# Nanobody substitutions against a Eubacteriales HPr protein

The target is a Eubacteriales protein of the HPr family, the small phosphocarriers of the bacterial phosphotransferase system. Its modelled binding site spans two helical segments and nearby loops, and the binder is a 122-residue nanobody.

Target sequence: MISKEITIKNESGLESKVAARLIQKVSGFESNIWIQKNDRRANAKSLLGILSLSISRGEKVLLIADGPDEQLAISELEKFVERGMTDQQK

Starting nanobody: EVQLVESGGGVVQPGGSLRLSCAASGFTSGPLLMYWYRQAAGIERELIASIFEDGDTEYVDSVKGRFTISRDNSENTMYLQMNSLRAEDTGLYYCAALYIIDSNTWKVRQYWGQGTLVTVSS

The two are predicted to dock like this:
């Protein structure tokens, strides 16, 4: 199990479409993934859990990964977040 | 039961076109998000195109302008039109989708198909 603190950079924070992109990215890893704001933790595959954290631009969150690819997962998720929760143009 | 089934793969020369289809069956609701991966031999899967429930699309730079993702919500079918194909597009193409499987927690599960092979030979 490993974790890393990151800052949310995208304009809209983790609104529902952005949360869906995060779940899509998380689904590519074997590890279990959580996102934590302060003392509240949500499974990264729970849309309601993620939205309930009410994460806005500029907030610091803890990414937590536990599994066989946990180091890859954290590294790739950090890059994804740094790009603003999107990999691609339309 | 529930499944995603790809079709439309084949062998094509560089510069050619293919249209892939992904039919969803057995699901009781529409997907939150549908998308295509591709995987060349010995390489990890690469997400190439996505389409959201509202019709918004996203592409990786390597396919933008050449590939078009679309969906027919009334038939639960997604398409990938692939034009100007190149040798580096060769690979196994998987469709995937995210569905909410628990209305109380909105837990999301990814489903994917068996893949359809695209070979671009020169």
């Amino acid at each position: 199990m490993i974790s890393k603190e990151i800052t949310i950079k995208n304009e809209s924070g983790l609104e529902s479409k952005v949360a869906a992109r995060l779940i899509q990215k998380v689904s590519g890893f074997e590890s279990n993934i959580w996102i934590q704001k302060n003392d509240r933790r949500a499974n990264a595959k729970s849309l309601l859990g993620i939205l309930s954290l009410s994460i806005s631009r500029g907030e610091k969150v803890l990414l937590i990964a536990d599994g066989p690819d946990e180091q890859l997962a954290i590294s790739e998720l950090e890059k994804f977040v740094e790009r603003g929760m999107t990999d691609q143009q339309k | 039961e529930v499944q995603l089934v790809e079709s439309g793969g084949g062998v094509v020369q560089p510069g050619g076109s293919l249209r892939l289809s992904c039919a969803a069956s057995g699901f009781t609701s529409g997907p939150l998000l549908m998308y295509w991966y591709r995987q060349a031999a010995g390489i990890e899967r690469e997400l190439i195109a996505s389409i959201f429930e509202d019709g918004d699309t996203e592409y990786v730079d390597s396919v933008k302008g050449r590939f078009t993702i679309s969906r027919d919500n009334s038939e639960n079918t997604m398409y990938l039109q692939m034009n100007s194909l190149r040798a580096e597009d060769t690979g196994l193409y998987y469709c995937a989708a995210l569905y909410i499987i628990d209305s109380n927690t909105w837990k999301v599960r990814q489903y994917w198909g068996q893949g359809t092979l695209v070979t671009v030979s020169s």

Numbering runs sequentially along each chain, with no antibody scheme. One target helix presents K17, A20, R21, I23, Q24 and S27 to the nanobody's three CDR loops, while CDR3 also lies along target K45 to L48. All structures and binding effects here are evaluated in silico, not measured.

## Y35N

The first mutant, Y35N in CDR1, outperforms the starting design in silico. The tyrosine rests against target Q24, whereas the smaller asparagine only grazes Q24 and R21. Binder Y37 replaces S50 as the hydrogen-bond partner of target Q24. Binder L33 and L47 gain contact with target R21 and Q88, respectively, and binder L32 leaves target A20. The benefit may come from this resettling of neighbours. Y35N is carried forward.

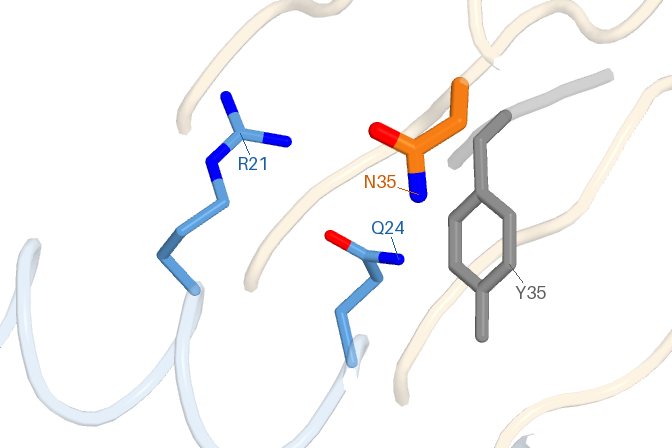
Y35N beside target R21 and Q24, with the old side chain gray, the new one orange and target residues blue. Throughout, dashed lines are the polar contacts of just the one model drawn; the text follows the consensus of the predictions, so the two can differ.

## V108T

With V108T in CDR3, predicted affinity is lower than for the best design so far. Threonine keeps valine's packing against target I23 and its main-chain hydrogen bond with target K45, and adds another bond to that backbone. However, binder L33 and S50 lose target R21, and binder L98 loses target Q24. A hydroxyl may be a poor neighbour for the nonpolar I23. Valine stays.

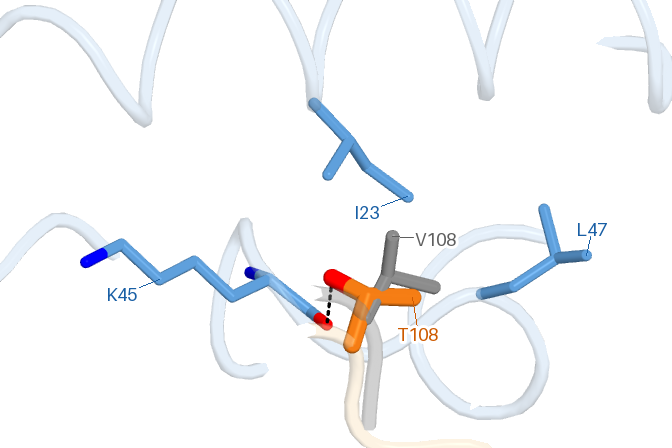
V108T with target I23, K45 and L47.

## L33E, S50I and N104M

Together, L33E, S50I and N104M are predicted to diminish binding sharply. Before the change, binder L33 lies against target R21 and Q24, S50 hydrogen-bonds to target R21 and Q88, and N104 only brushes target L48. The mutant has no reliable modelled complex. Charging a packing residue and removing a hydroxyl are plausible costs, but they cannot be separated.

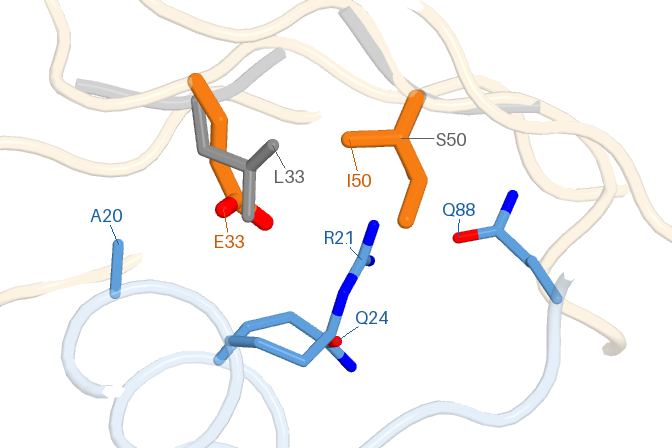
L33E and S50I laid onto the earlier design's pose, near target A20, R21, Q24 and Q88.

## W106G

The predicted effect of W106G in CDR3 is negative. Glycine preserves the main-chain hydrogen bond with target L47 but gives up tryptophan's packing against target L47 and L48. Uncovering these leucines probably explains the loss, and the mutant is set aside.

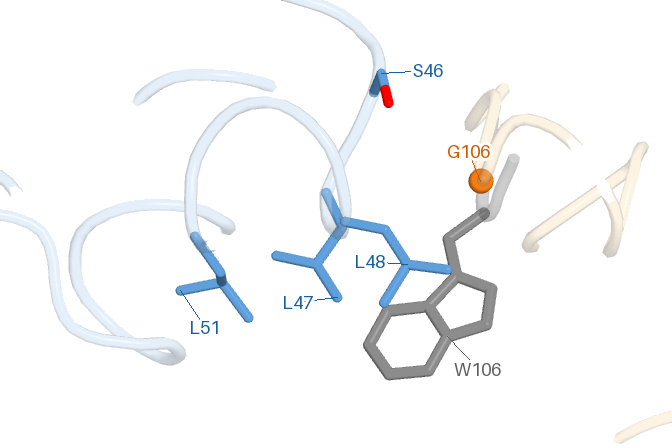
W106G facing target S46, L47, L48 and L51.

## W106G and K107L

Pairing W106G with K107L is predicted to boost binding greatly over the best design so far. Glycine again keeps only its backbone bond to target L47. Binder K107 makes scant contact with target K45 and S46, whereas leucine settles against K45.

Because W106G alone is unfavorable, the gain points to K107L, at least alongside glycine. Leucine likely removes repulsion between the lysines while covering the hydrocarbon stem of target K45. Both substitutions join Y35N.

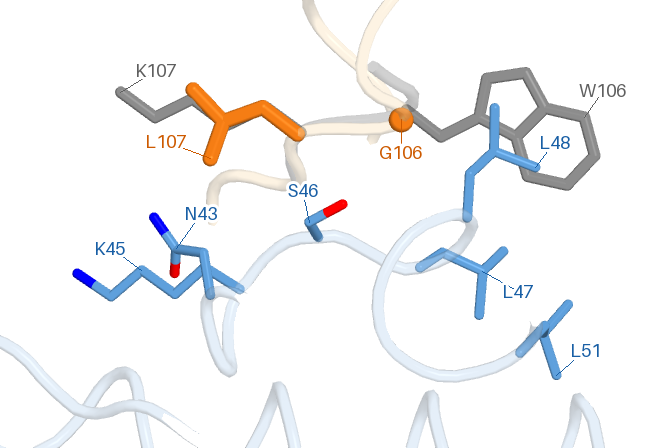
W106G and K107L along target N43, K45, S46, L47, L48 and L51.

## E58I, L98V and N104M

The mutant carrying E58I, L98V and N104M underperforms badly in silico. Binder E58 ordinarily forms a salt bridge with target R21, hydrogen-bonds to target T86 and Q88, and lies along the tail from Q88 to K90. Binder L98 contacts target I23 and Q24, while N104 is peripheral. Isoleucine cannot make the salt bridge and valine has less reach than leucine, but without a dependable pose these remain possible causes only.

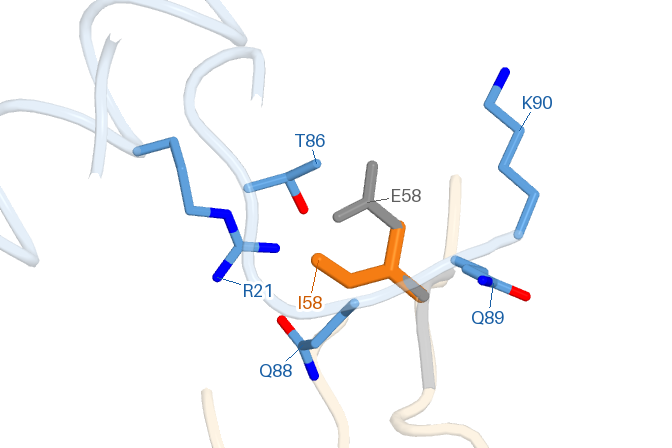
E58I superimposed on the earlier design's pose, with target R21, T86, Q88, Q89 and K90.

## Y59S and G106Y

Combining Y59S and G106Y is expected to hurt. Tyrosine at 106 restores packing against target L47 and L48. In CDR2, however, S59 lacks the main-chain bond that Y59 makes with target Q89, and binder S50 and E58 lose their hydrogen bonds to target Q88. A looser hold on the target's tail may outweigh the restored packing, though neither substitution is tested alone. Neither is kept.

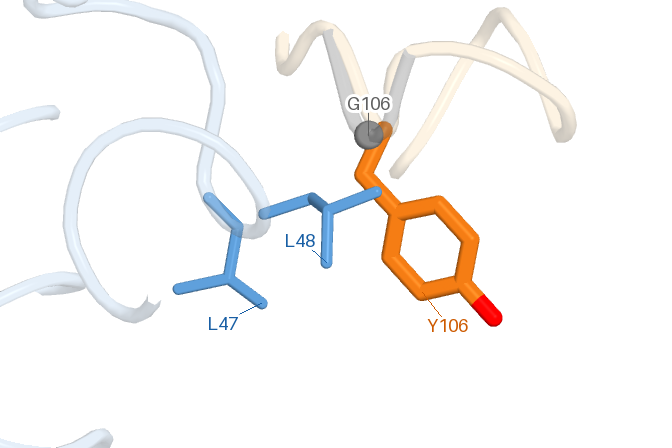
G106Y next to target L47 and L48.

## D56Y, Y59L and V108P

Predicted affinity is far lower with D56Y, Y59L and V108P. No trustworthy pose emerges, so any explanation rests on the old contacts. Tyrosine removes the charge that pairs binder D56 with target K17, and leucine might disturb the backbone bond from position 59 to target Q89. Proline has no amide hydrogen, which could break the main-chain pairing with target K45.

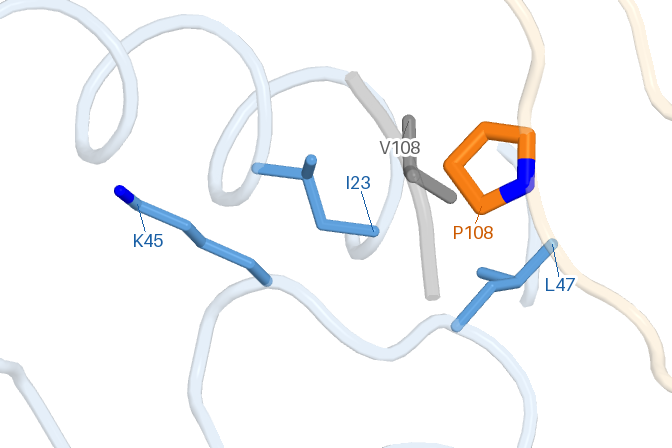
V108P near target I23, K45 and L47.

## D56P, L98I and N104T

D56P, L98I and N104T have a strongly negative predicted effect. The mutant's placement on the target is uncertain. Proline forfeits the salt bridge to target K17 and may distort CDR2, while isoleucine's branching may fit target I23 and Q24 less well than leucine's. Binder N104 has little contact to lose.

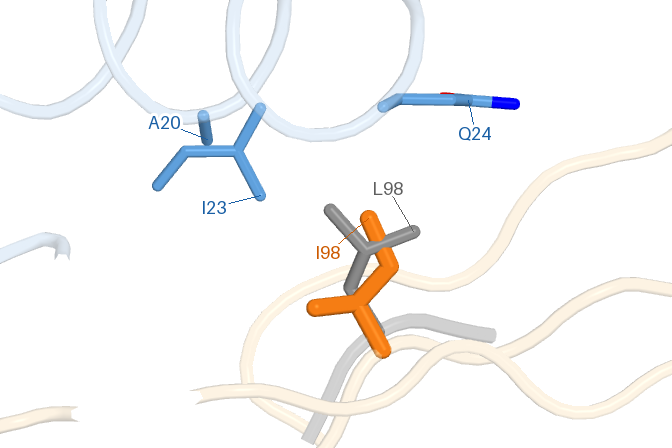
L98I with target A20, I23 and Q24.

## L32F, S103P and L107E

The combination of L32F, S103P and L107E is expected to hurt considerably. Binder position 32 shifts from target L47 to A20, and position 103 still only skims target L48. Glutamate at 107 loses leucine's packing against target K45 and forms no salt bridge, despite its complementary charge. This fits a preference for nonpolar packing there, although the other substitutions may contribute.

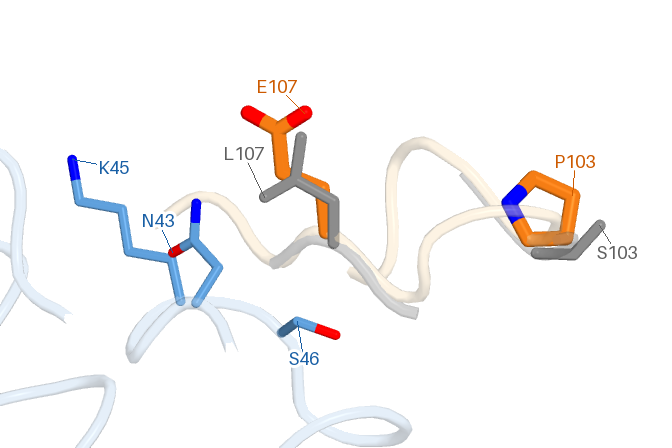
L107E and S103P with target N43, K45 and S46.

## L98Y, L107N and Q110L

With L98Y, L107N and Q110L, the nanobody underperforms by a wide margin in silico. Y98 retains target I23 and Q24 and reaches S27, but L110 loses glutamine's contact with that serine. N107 hardly engages target K45, and binder Y37 and S50 lose their hydrogen bonds to target Q24 and R21. The larger ring apparently cannot offset these losses, and may cause some of them.

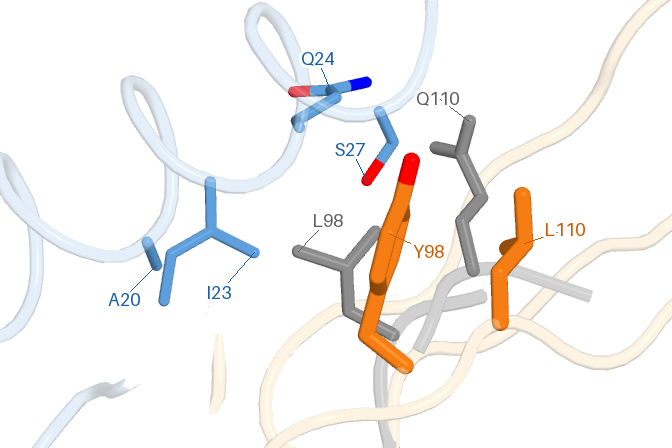
L98Y and Q110L beside target A20, I23, Q24 and S27.

## N35Y, G106Q and L107I

N35Y, G106Q and L107I give higher predicted affinity than the best design so far, which still carries N35, G106 and L107. Glutamine keeps the backbone bond to target L47 and adds packing against L47 and L48. Isoleucine remains nonpolar but leans on target S46 instead of K45.

The restored Y35 again meets target Q24. Binder S50 switches its hydrogen bond from target R21 to Q24, replacing binder Y37, while binder L32 and L47 gain target A20 and Q24. Covering the target leucines may help, but no substitution can be credited individually. All three are carried forward.

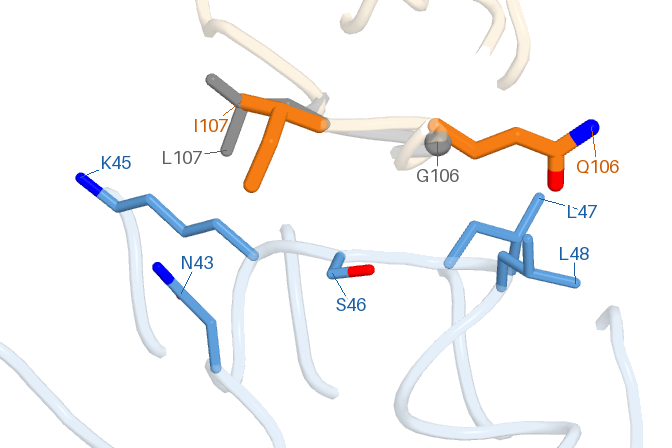
G106Q and L107I along target N43, K45, S46, L47 and L48.

## L33I, N104I and Q110K

Introducing L33I, N104I and Q110K is predicted to diminish binding severely. Beforehand, binder L33 sits against target Q24, Q110 meets target S27, and N104 scarcely reaches target L48. Altered branching or the added charge could upset the fit against the helix, but the modelled complex is too uncertain to show a cause.

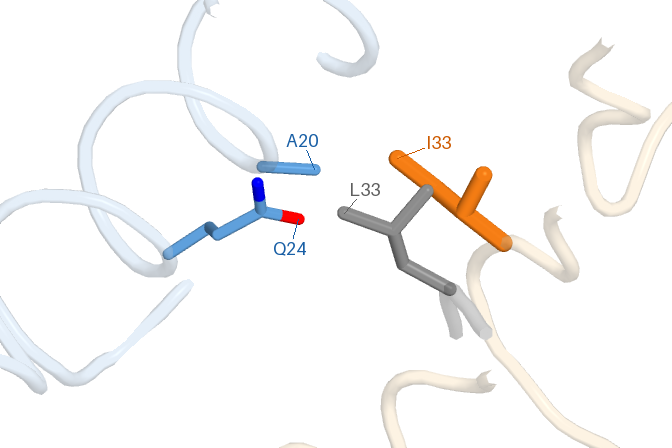
L33I near target A20 and Q24.

## F52Q, D56Y and T105H

For F52Q, D56Y and T105H, the predicted effect is strongly negative. Binder F52 normally lies across target K17 and R21, D56 pairs with target K17 and K90, and T105 has a backbone hydrogen bond to target S46. The mutant cannot be placed reliably. Losing both the aromatic surface at 52 and the acid at 56 plausibly weakens the match to this basic patch.

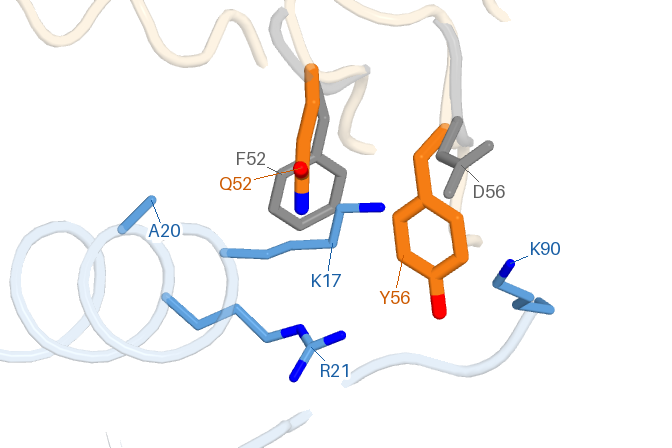
F52Q and D56Y overlaid on the earlier design's pose, with target K17, A20, R21 and K90.

## Y35H and V108F

Y35H with V108F is expected to hurt substantially. Histidine still contacts target Q24, and phenylalanine keeps valine's contacts while also reaching target L47. Around them, binder L47 and S50 lose target Q24, and binder Q110 loses target S27, although Y37 and S50 gain hydrogen bonds to target Q24 and R21. The bulky ring may displace its neighbours, but the contacts do not clearly explain so large a drop.

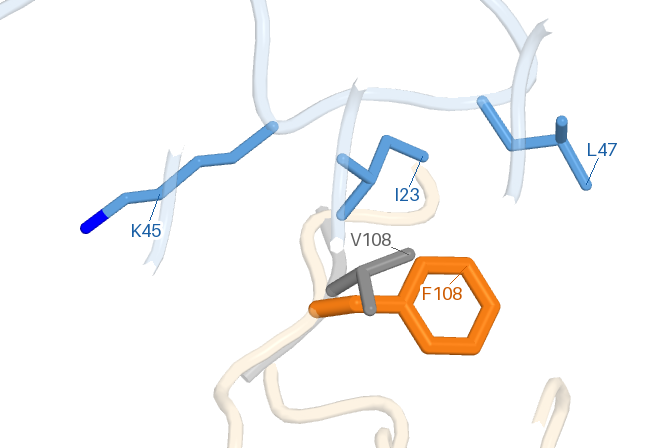
V108F among target I23, K45 and L47.

## D56R, E58D and I100L

Predicted affinity is much lower for D56R, E58D and I100L. No dependable pose is available, but arginine would put positive charge where binder D56 pairs with target K17 and K90. Aspartate at 58 may be too short to span target R21 and the tail as glutamate does. Binder I100 has only marginal contact with target L47 to begin with.

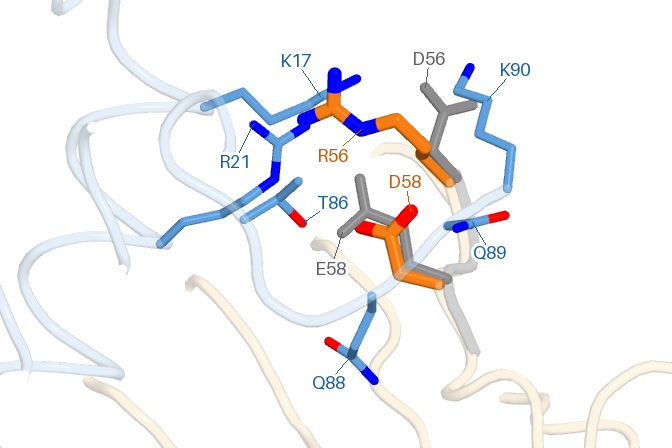
E58D and D56R placed on the earlier design's pose, with target K17, R21, T86 and Q88 to K90.

## The resulting design and the target's preferences

The best design overall is the N35Y, G106Q and L107I mutant. With position 35 back to tyrosine, it differs from the start only by W106Q and K107I. Its predicted affinity is far higher than the start's, and its interface is modelled with confidence.

Final nanobody: EVQLVESGGGVVQPGGSLRLSCAASGFTSGPLLMYWYRQAAGIERELIASIFEDGDTEYVDSVKGRFTISRDNSENTMYLQMNSLRAEDTGLYYCAALYIIDSNTQIVRQYWGQGTLVTVSS

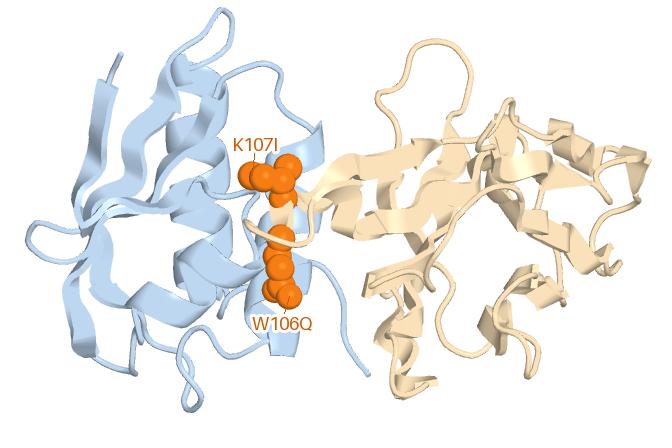
The whole final complex, with the target pale blue, the binder pale orange and the side chains of W106Q and K107I as orange spheres.

The predictions favor a CDR3 whose backbone pairs with target K45 and L47. The clearest side-chain preference is for an aliphatic residue at binder 107, leucine or isoleucine, beside target K45 and S46. Position 106 appears to benefit from covering target L47 and L48, which glutamine does without an aromatic ring. At 108, compact, nonpolar valine suits target I23.

Elsewhere, the evidence comes mostly from combined substitutions. It favors acidic D56 and E58 with aromatic F52 facing target K17, R21 and K90, and S50 and Y59 hydrogen-bonding to the target's tail. Binder L33, L98 and Q110 supply packing along the helix, and either tyrosine or asparagine can serve at 35, depending on context. The predictions argue against removing the CDR2 acids, placing charged or polar residues at 107, or making 108 polar or bulky, even when the new side chain gains a local contact.